Q: The target is acyl-CoA binding protein 4: MVSFEEAAELAKNFSKKPTDSEFLEFYGLFKQATVGDVNIDKPGILDLKKKAMYEAWNAHKGLSKDAAKEAYVKVYEKYAPKYA

The starting antibody Fv, numbered sequentially along each chain, is: VH: EVQLLESGGGLVQPGGSLRLSCAASGFTVKDSNMSWVRQAPGKGLEWVSSIDGFYEDIYYADSVKGRFTISRDNSKNTLYLQMNSLRAEDTAVYYCARFVPLPGKSGSKSYVWGQGTTVTVSS VL: QAVLTQPASLSASPGASASLTCTLRSGISVGDFSIYWYQQKPGSPPQYLLRYYSDSLKQQGSGVPSRFSGSKDASANAGILLISGLQSEDEADYYCMILHDTPYVFGGGTKLTVL

Predicted structure:
């Protein structure tokens, strides 16, 4: 099992682009793991991409950085056979 | 044939501004992790700024925050570095780069450095 | 404290081996990172050599001879670039790099002299 640092690097460099839903699984956990709880205002309704990213991050509110790192590695392992 | 071609370097006085351009061919800037890396005369490599193709986040070295702005124009497949409030210590060769190759055997040559453009900040 | 520390210079004889170190500061562990290595010759941009995370997760740069290899010394908290069978064209500056919670971080570089 690779470290969070390695998994994050490998996901940024997948050979194929994940679907939007798959991207959001990575994104939400990456922000929780590196920043912690969501610290920005909720985006306006018209910016659907930023809203989806905010919601993916906010869904992990309260999860510790270490727990988010572990969860991120599991998401990486789920998708690595398809994309790496 | 993957290429990066920097332009926009030159001589500028302290406090001045320059905009560097980096035209990419053979790959799409939008989907790539793109960076500016500089090297002062006789010194080592210093990462300056990156735009993350995956998360679309933008990052700056502490030494340039608030003065430099990285951006891209996806229709022109071009990366930019707007440099304001230039100082003597900003004198360097500036490289545009995708210097982290994709993983695996097929990605072992998915990196590229430009030849660099020289910025000289001098009164 | 610098994130990555490399010795400023190293000398070795033709045909010998050179072992270039890239030491991570306390508080971060070499086991957690891919260590990237770049070669730079005078007047040229850097060139990617290889990446090493583990024996099962590594990558050789295209066209980079197999006499260049990566490893880690966990007790020293360091990445290692080994160049065996040194040739005069290996005389260059060598930089290590890691992806450390963005941004990217380069070492200060090692000037390798072959004499």

A: Every structure and outcome here is a model's prediction, not an experimental measurement.

Q: Light Tyr53 rests against target Val2 and Glu6 and hydrogen-bonds to the Ser3 backbone. Does binding survive Tyr53Trp intact?

A: No, predicted binding weakens sharply. The mutant has no reliable placement on the target. The bulkier indole may fit poorly, and it lacks tyrosine's hydroxyl.

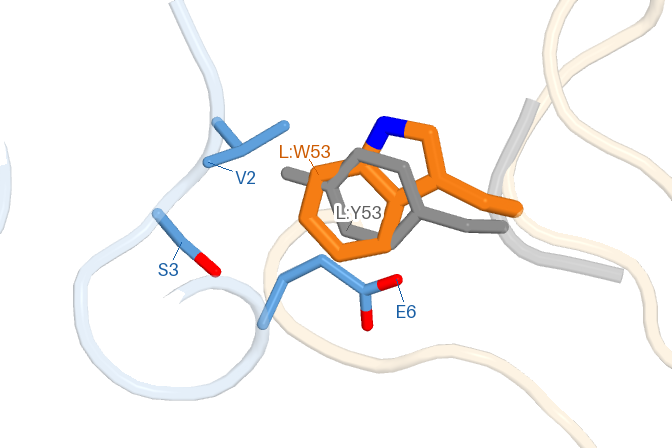
Light Tyr53Trp is overlaid on the parent's pose, with the old side chain gray, the new one orange, and target Val2, Ser3 and Glu6 blue. These views use one predicted model apiece and draw its polar contacts as dashes; the discussion ignores those that don't recur across predictions.

Q: Heavy Tyr55 contacts target Lys12, Phe23, Phe26, Tyr27 and Phe30, and hydrogen-bonds to Tyr72. Can you tell me whether Tyr55Leu improves affinity?

A: No, predicted affinity drops steeply, and no convincing complex emerges. Leucine cannot make that hydrogen bond and probably underfills this aromatic patch.

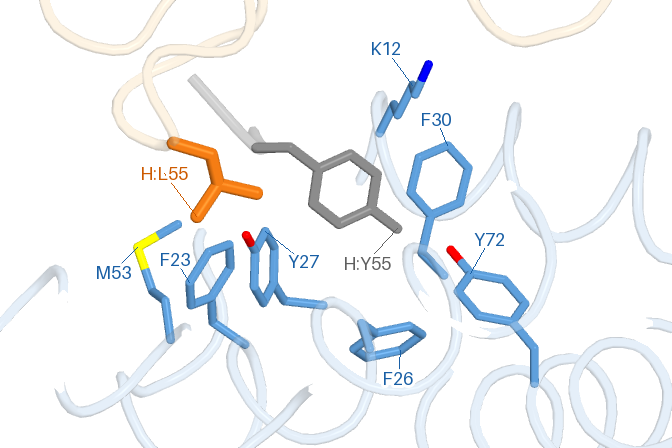
Heavy Tyr55Leu is overlaid on the parent's pose among target Lys12, Phe23, Phe26, Tyr27, Phe30 and Tyr72.

Q: Back beside target Val2, Ser3 and Glu6, does light Tyr53Phe improve binding, or is it a liability?

A: It's a severe predicted liability, leaving the pose uncertain. Only the hydroxyl is removed, which suggests that the bond to the target backbone matters.

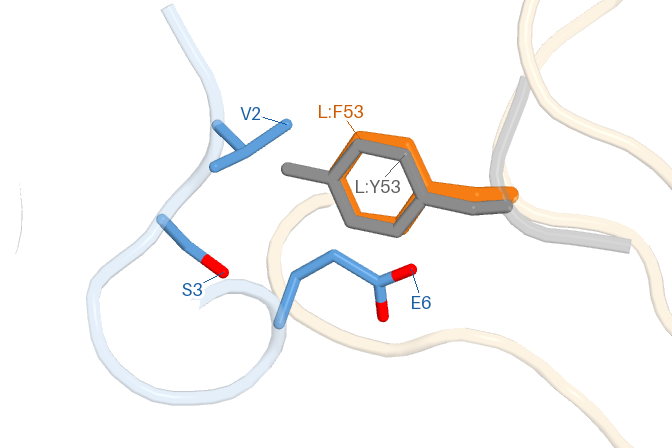
Light Tyr53Phe is overlaid on the parent's pose beside target Val2, Ser3 and Glu6.

Q: Light Arg51, in the framework, has no consistent target contact. Does Arg51Gln hurt binding?

A: Yes, it hurts predicted binding badly, and no dependable pose remains. The contacts don't explain this, though losing positive charge near target Glu6 and Glu9 may contribute.

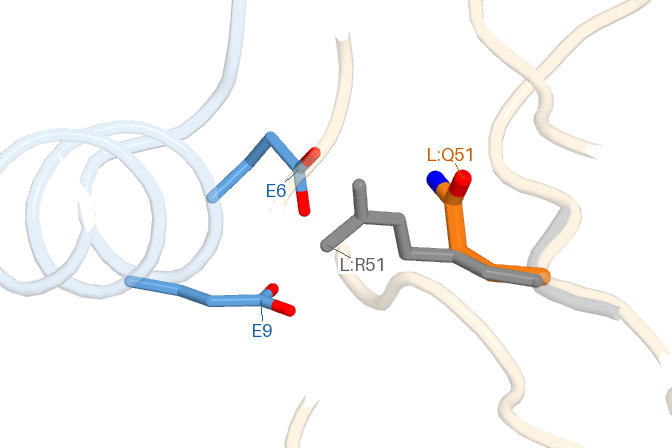
Light Arg51Gln is overlaid on the parent's pose near target Glu6 and Glu9.

Q: Heavy Pro103, in CDR-H3, lies against target Leu10 and Asn13. Does binding survive Pro103Arg intact?

A: Yes, and predicted binding improves, so this mutant becomes the parent. Arginine contacts target Asn13 and Ala84. Meanwhile, heavy Tyr55 trades packing against target Phe23, Phe26 and Tyr27 for Ala8 and Tyr72, and gains a hydrogen bond to the Ala8 backbone. Either arginine's reach or this resettling could help.

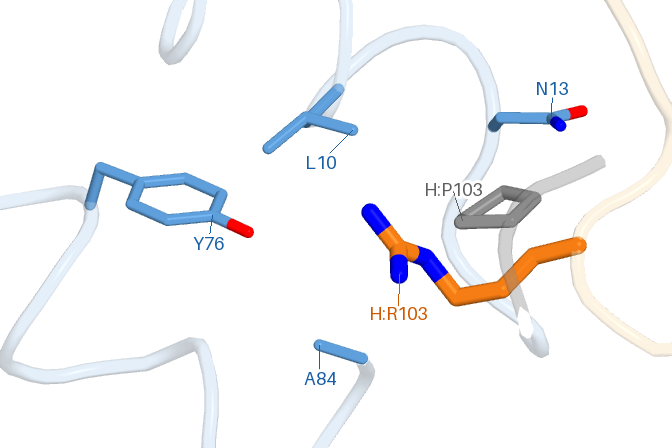
Heavy Pro103Arg is shown with target Leu10, Asn13, Tyr76 and Ala84.

Q: Heavy Asp57 forms a salt bridge with target Lys31, while light Asp101 has no regular partner. Do heavy Asp57Glu and light Asp101Asn together improve affinity?

A: Yes, computed affinity improves, and both carry forward. Heavy Glu57 keeps the bridge, packs against target Lys31 and hydrogen-bonds to Tyr27, while light Asn101 grazes target Phe30 and Thr34. Heavy Pro101 gains contact with target Asn13, and heavy Arg103 leaves target Ala84. Glutamate's extra methylene plausibly improves its reach, but neither mutation can take sole credit.

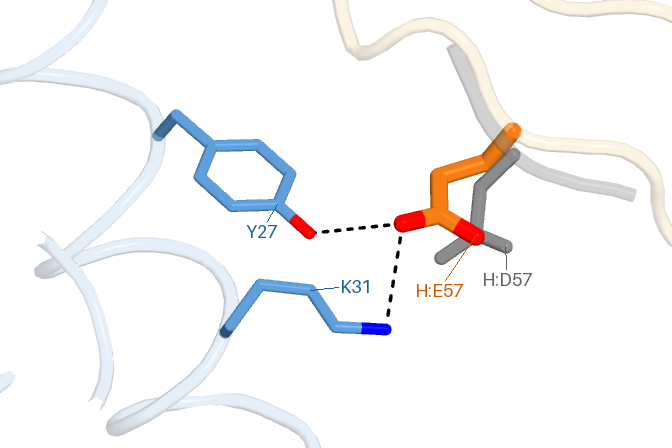
Heavy Asp57Glu is shown with target Tyr27 and Lys31.

Q: With heavy Glu57 now holding target Tyr27 and Lys31, does Glu57Trp improve binding, or is it a liability?

A: It's a predicted liability. Tryptophan leans on target Tyr27 and Phe30 but gives up the salt bridge and hydrogen bond, and heavy Tyr55 loses its bond to target Ala8. New contacts here and elsewhere apparently cannot compensate.

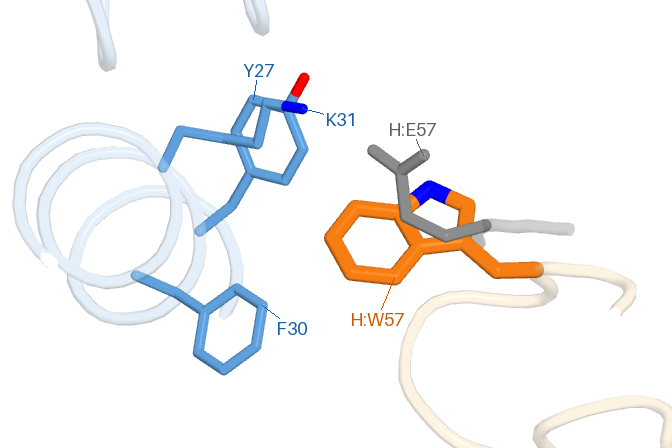
Heavy Glu57Trp is shown with target Tyr27, Phe30 and Lys31.

Q: Heavy Val100, in CDR-H3, only brushes target Asn13. Does Val100Glu hurt binding?

A: No, modelled binding is essentially unchanged, and the parent keeps valine. Glutamate skims target Lys12 and Asn13 without forming a salt bridge, so it probably contributes little.

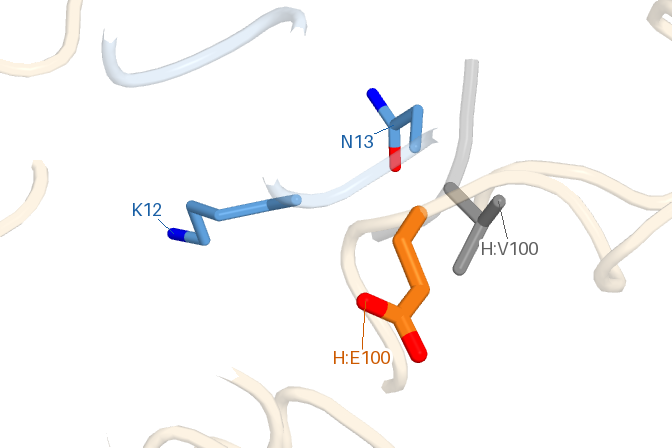
Heavy Val100Glu is shown with target Lys12 and Asn13.

Q: Heavy Glu57 engages target Tyr27 and Lys31, and heavy Tyr59 just reaches target Phe30. Does binding survive Glu57Ile plus Tyr59His intact?

A: No, it is predicted to weaken. Isoleucine packs against target Phe30, and histidine makes no lasting contact. Losing the carboxylate is again a likely cost, though the histidine may share responsibility.

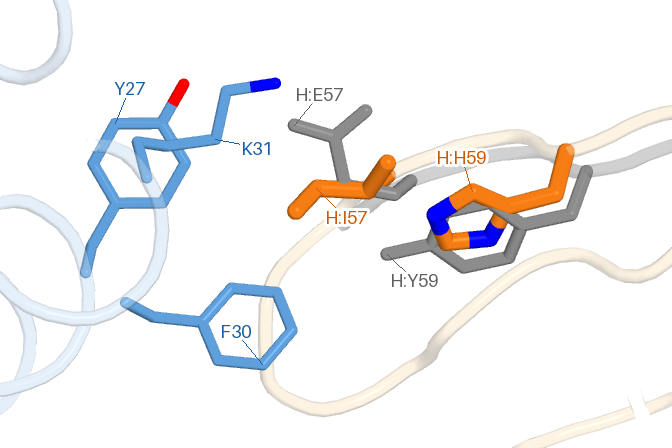
Heavy Glu57Ile and Tyr59His are shown with target Tyr27, Phe30 and Lys31.

Q: Light Asp32 packs against target Ser3, makes a backbone hydrogen bond with it, and sits near the like-charged Glu5. Light Leu57 grazes target Val2, Glu6 and Leu10. Can you tell me whether Asp32Ala with Leu57Phe improves affinity?

A: No, predicted affinity drops. Alanine keeps the backbone bond but loses the packing, phenylalanine settles against target Val2, and heavy Phe54 loses target Phe14. Any relief of charge repulsion seems outweighed, though either mutation could be responsible.

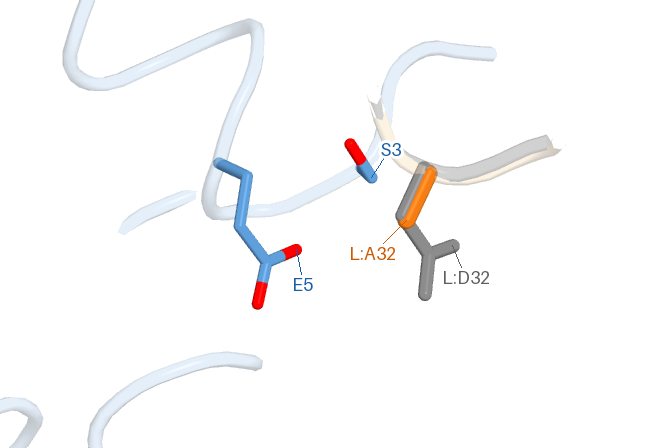
Light Asp32Ala is shown with target Ser3 and Glu5.

Q: Heavy Phe54 nestles among target Ala11, Lys12, Phe14, Pro18 and Phe26, and light Tyr53 still holds target Val2, Ser3 and Glu6. Does heavy Phe54Tyr with light Tyr53Val improve binding, or is it a liability?

A: It's a major predicted liability. The pose shifts, the new tyrosine contacts only target Lys12 and Phe23, and valine scarcely reaches Glu6. Heavy Glu56 also loses its bridge to target Lys49. A hydroxyl may suit the nonpolar pocket poorly, but losing light Tyr53 could explain the result alone.

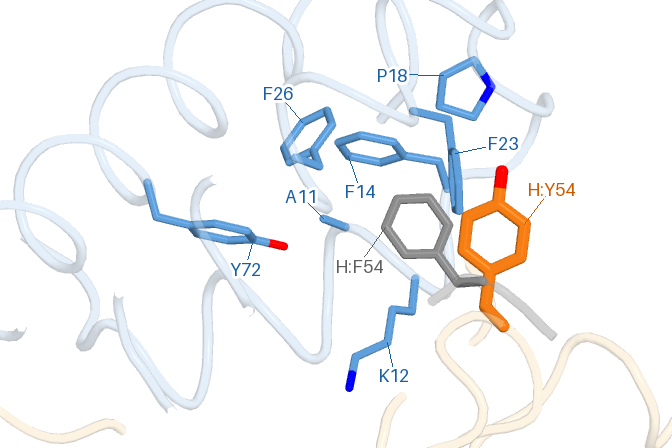
Heavy Phe54Tyr is shown with target Ala11, Lys12, Phe14, Pro18, Phe23 and Phe26.

Q: Heavy Glu57 meets target Tyr27 and Lys31, and light Asp32 meets target Ser3. Does heavy Glu57Asp with light Asp32Ser hurt binding?

A: Yes, it hurts computed binding. The shorter aspartate retains only the salt bridge, and serine only the backbone bond. Heavy Phe54 again loses target Phe14. Thinner contact at either mutated site could account for the decline.

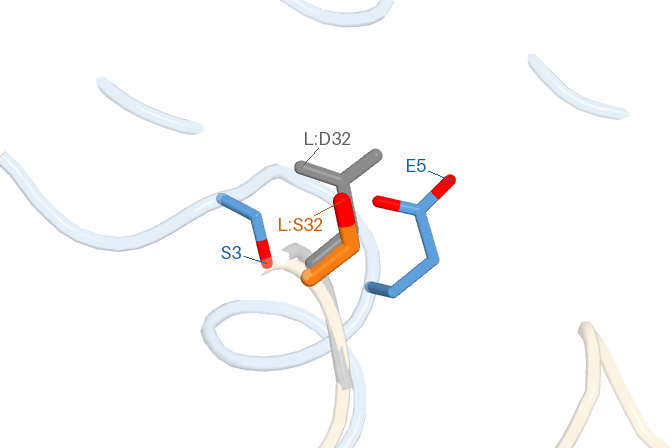
Light Asp32Ser is shown with target Ser3 and Glu5.

Q: In the current parent, light Arg51 forms a salt bridge with target Glu6, beside light Tyr53 on target Val2, Ser3 and Glu6. Does binding survive Arg51Tyr plus Tyr53Asp intact?

A: No, predicted binding weakens greatly. The new tyrosine hardly meets target Glu6, aspartate finds no stable partner, and light Asp32 lets go of target Ser3. Removing a positive charge and adding a negative one probably suits this acidic stretch poorly, on top of the lost packing.

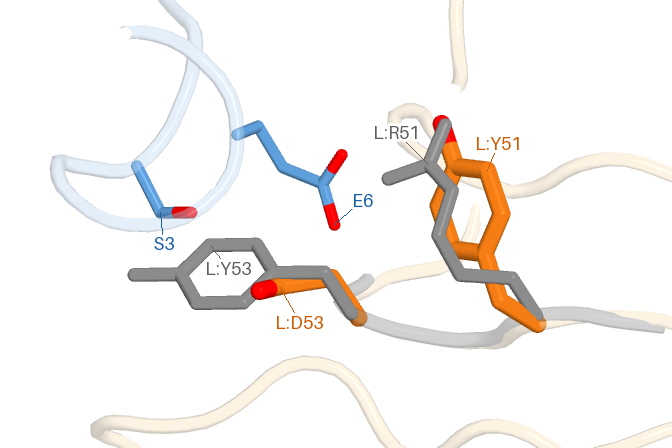
Light Arg51Tyr and Tyr53Asp appear near target Ser3 and Glu6, with the parent overlaid on the mutant's pose.

Q: Heavy Phe54 occupies the pocket around target Phe14 and Phe26, and light Leu99 lies against target Glu9. Do heavy Phe54Asn and light Leu99Asn improve affinity?

A: No, expected affinity drops. Light Asn99 keeps its packing and adds a hydrogen bond to target Glu9, but heavy Asn54 merely brushes target Lys17 and Lys49. Heavy Asp52 and Glu57 lose their bridges to target Lys12 and Lys31. The vacated pocket is the likelier cause, although the pairing leaves that unproven.

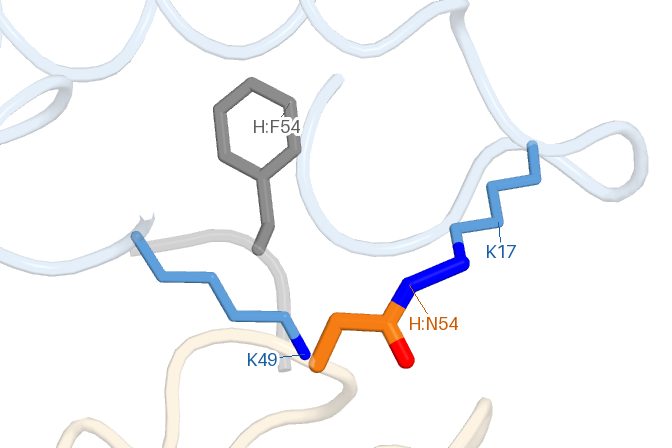
Heavy Phe54Asn appears near target Lys17 and Lys49, with the parent overlaid on the mutant's pose.

Q: Neither heavy Gly53 in CDR-H2 nor light Pro103 in CDR-L3 consistently touches the target. Does heavy Gly53Lys with light Pro103Lys hurt binding?

A: No, it helps predicted binding, and this mutant becomes the parent. Heavy Lys53 only grazes target Lys12, and light Lys103 has no persistent partner, so the contacts don't explain the gain.

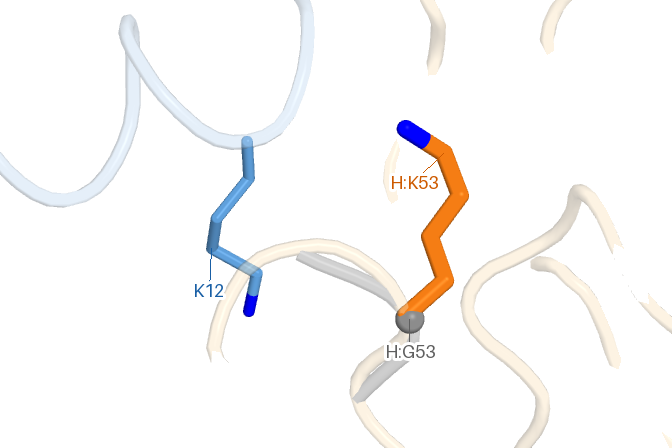
Heavy Gly53Lys is shown with target Lys12.

Q: Which design is best overall?

A: That last mutant, which is predicted to be far better than the start. It carries heavy Gly53Lys, Asp57Glu and Pro103Arg, with light Asp101Asn and Pro103Lys: VH: EVQLLESGGGLVQPGGSLRLSCAASGFTVKDSNMSWVRQAPGKGLEWVSSIDKFYEEIYYADSVKGRFTISRDNSKNTLYLQMNSLRAEDTAVYYCARFVPLRGKSGSKSYVWGQGTTVTVSS VL: QAVLTQPASLSASPGASASLTCTLRSGISVGDFSIYWYQQKPGSPPQYLLRYYSDSLKQQGSGVPSRFSGSKDASANAGILLISGLQSEDEADYYCMILHNTKYVFGGGTKLTVL

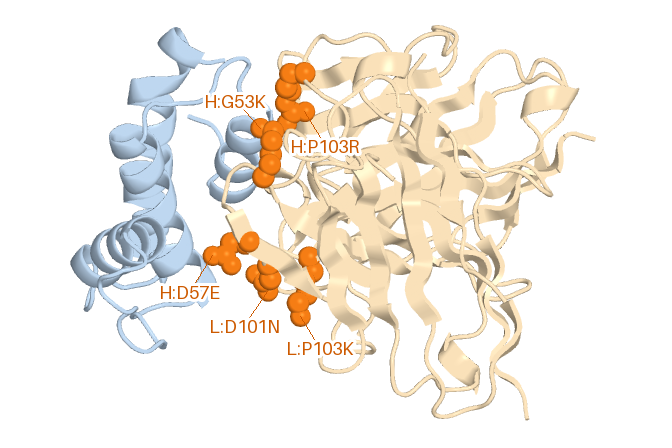
The final complex shows the target in pale blue, the binder in pale orange, and side chains that differ from the start as orange spheres.

Q: What does this target want from a binder?

A: On the heavy chain, the predictions favor two CDR-H2 aromatics flanked by acids. Phe54 fills the pocket around target Phe14 and Phe26, while heavy Tyr55 packs nearby and hydrogen-bonds to target Ala8 and Tyr72. Heavy Asp52, Glu56 and Glu57 pair with target Lys12, Lys49 and Lys31, respectively. Arginine is favored over proline at heavy position 103, where it ends up against target Leu10.

On the light chain, they favor hydrogen-bond donors and positive charge facing the target's acidic N-terminal stretch. Light Tyr53 supplies a ring and a hydroxyl, light Arg51 and Ser34 meet target Glu6, and light Tyr36 meets target Glu9.

They argue against replacing light Tyr53, even with another aromatic, neutralizing light Arg51, shrinking the heavy aromatics, or trading heavy Glu57 for hydrophobic bulk. Light Asp32 also seems worth keeping despite nearby target Glu5, though the evidence there, as for heavy Phe54, comes only from paired mutations.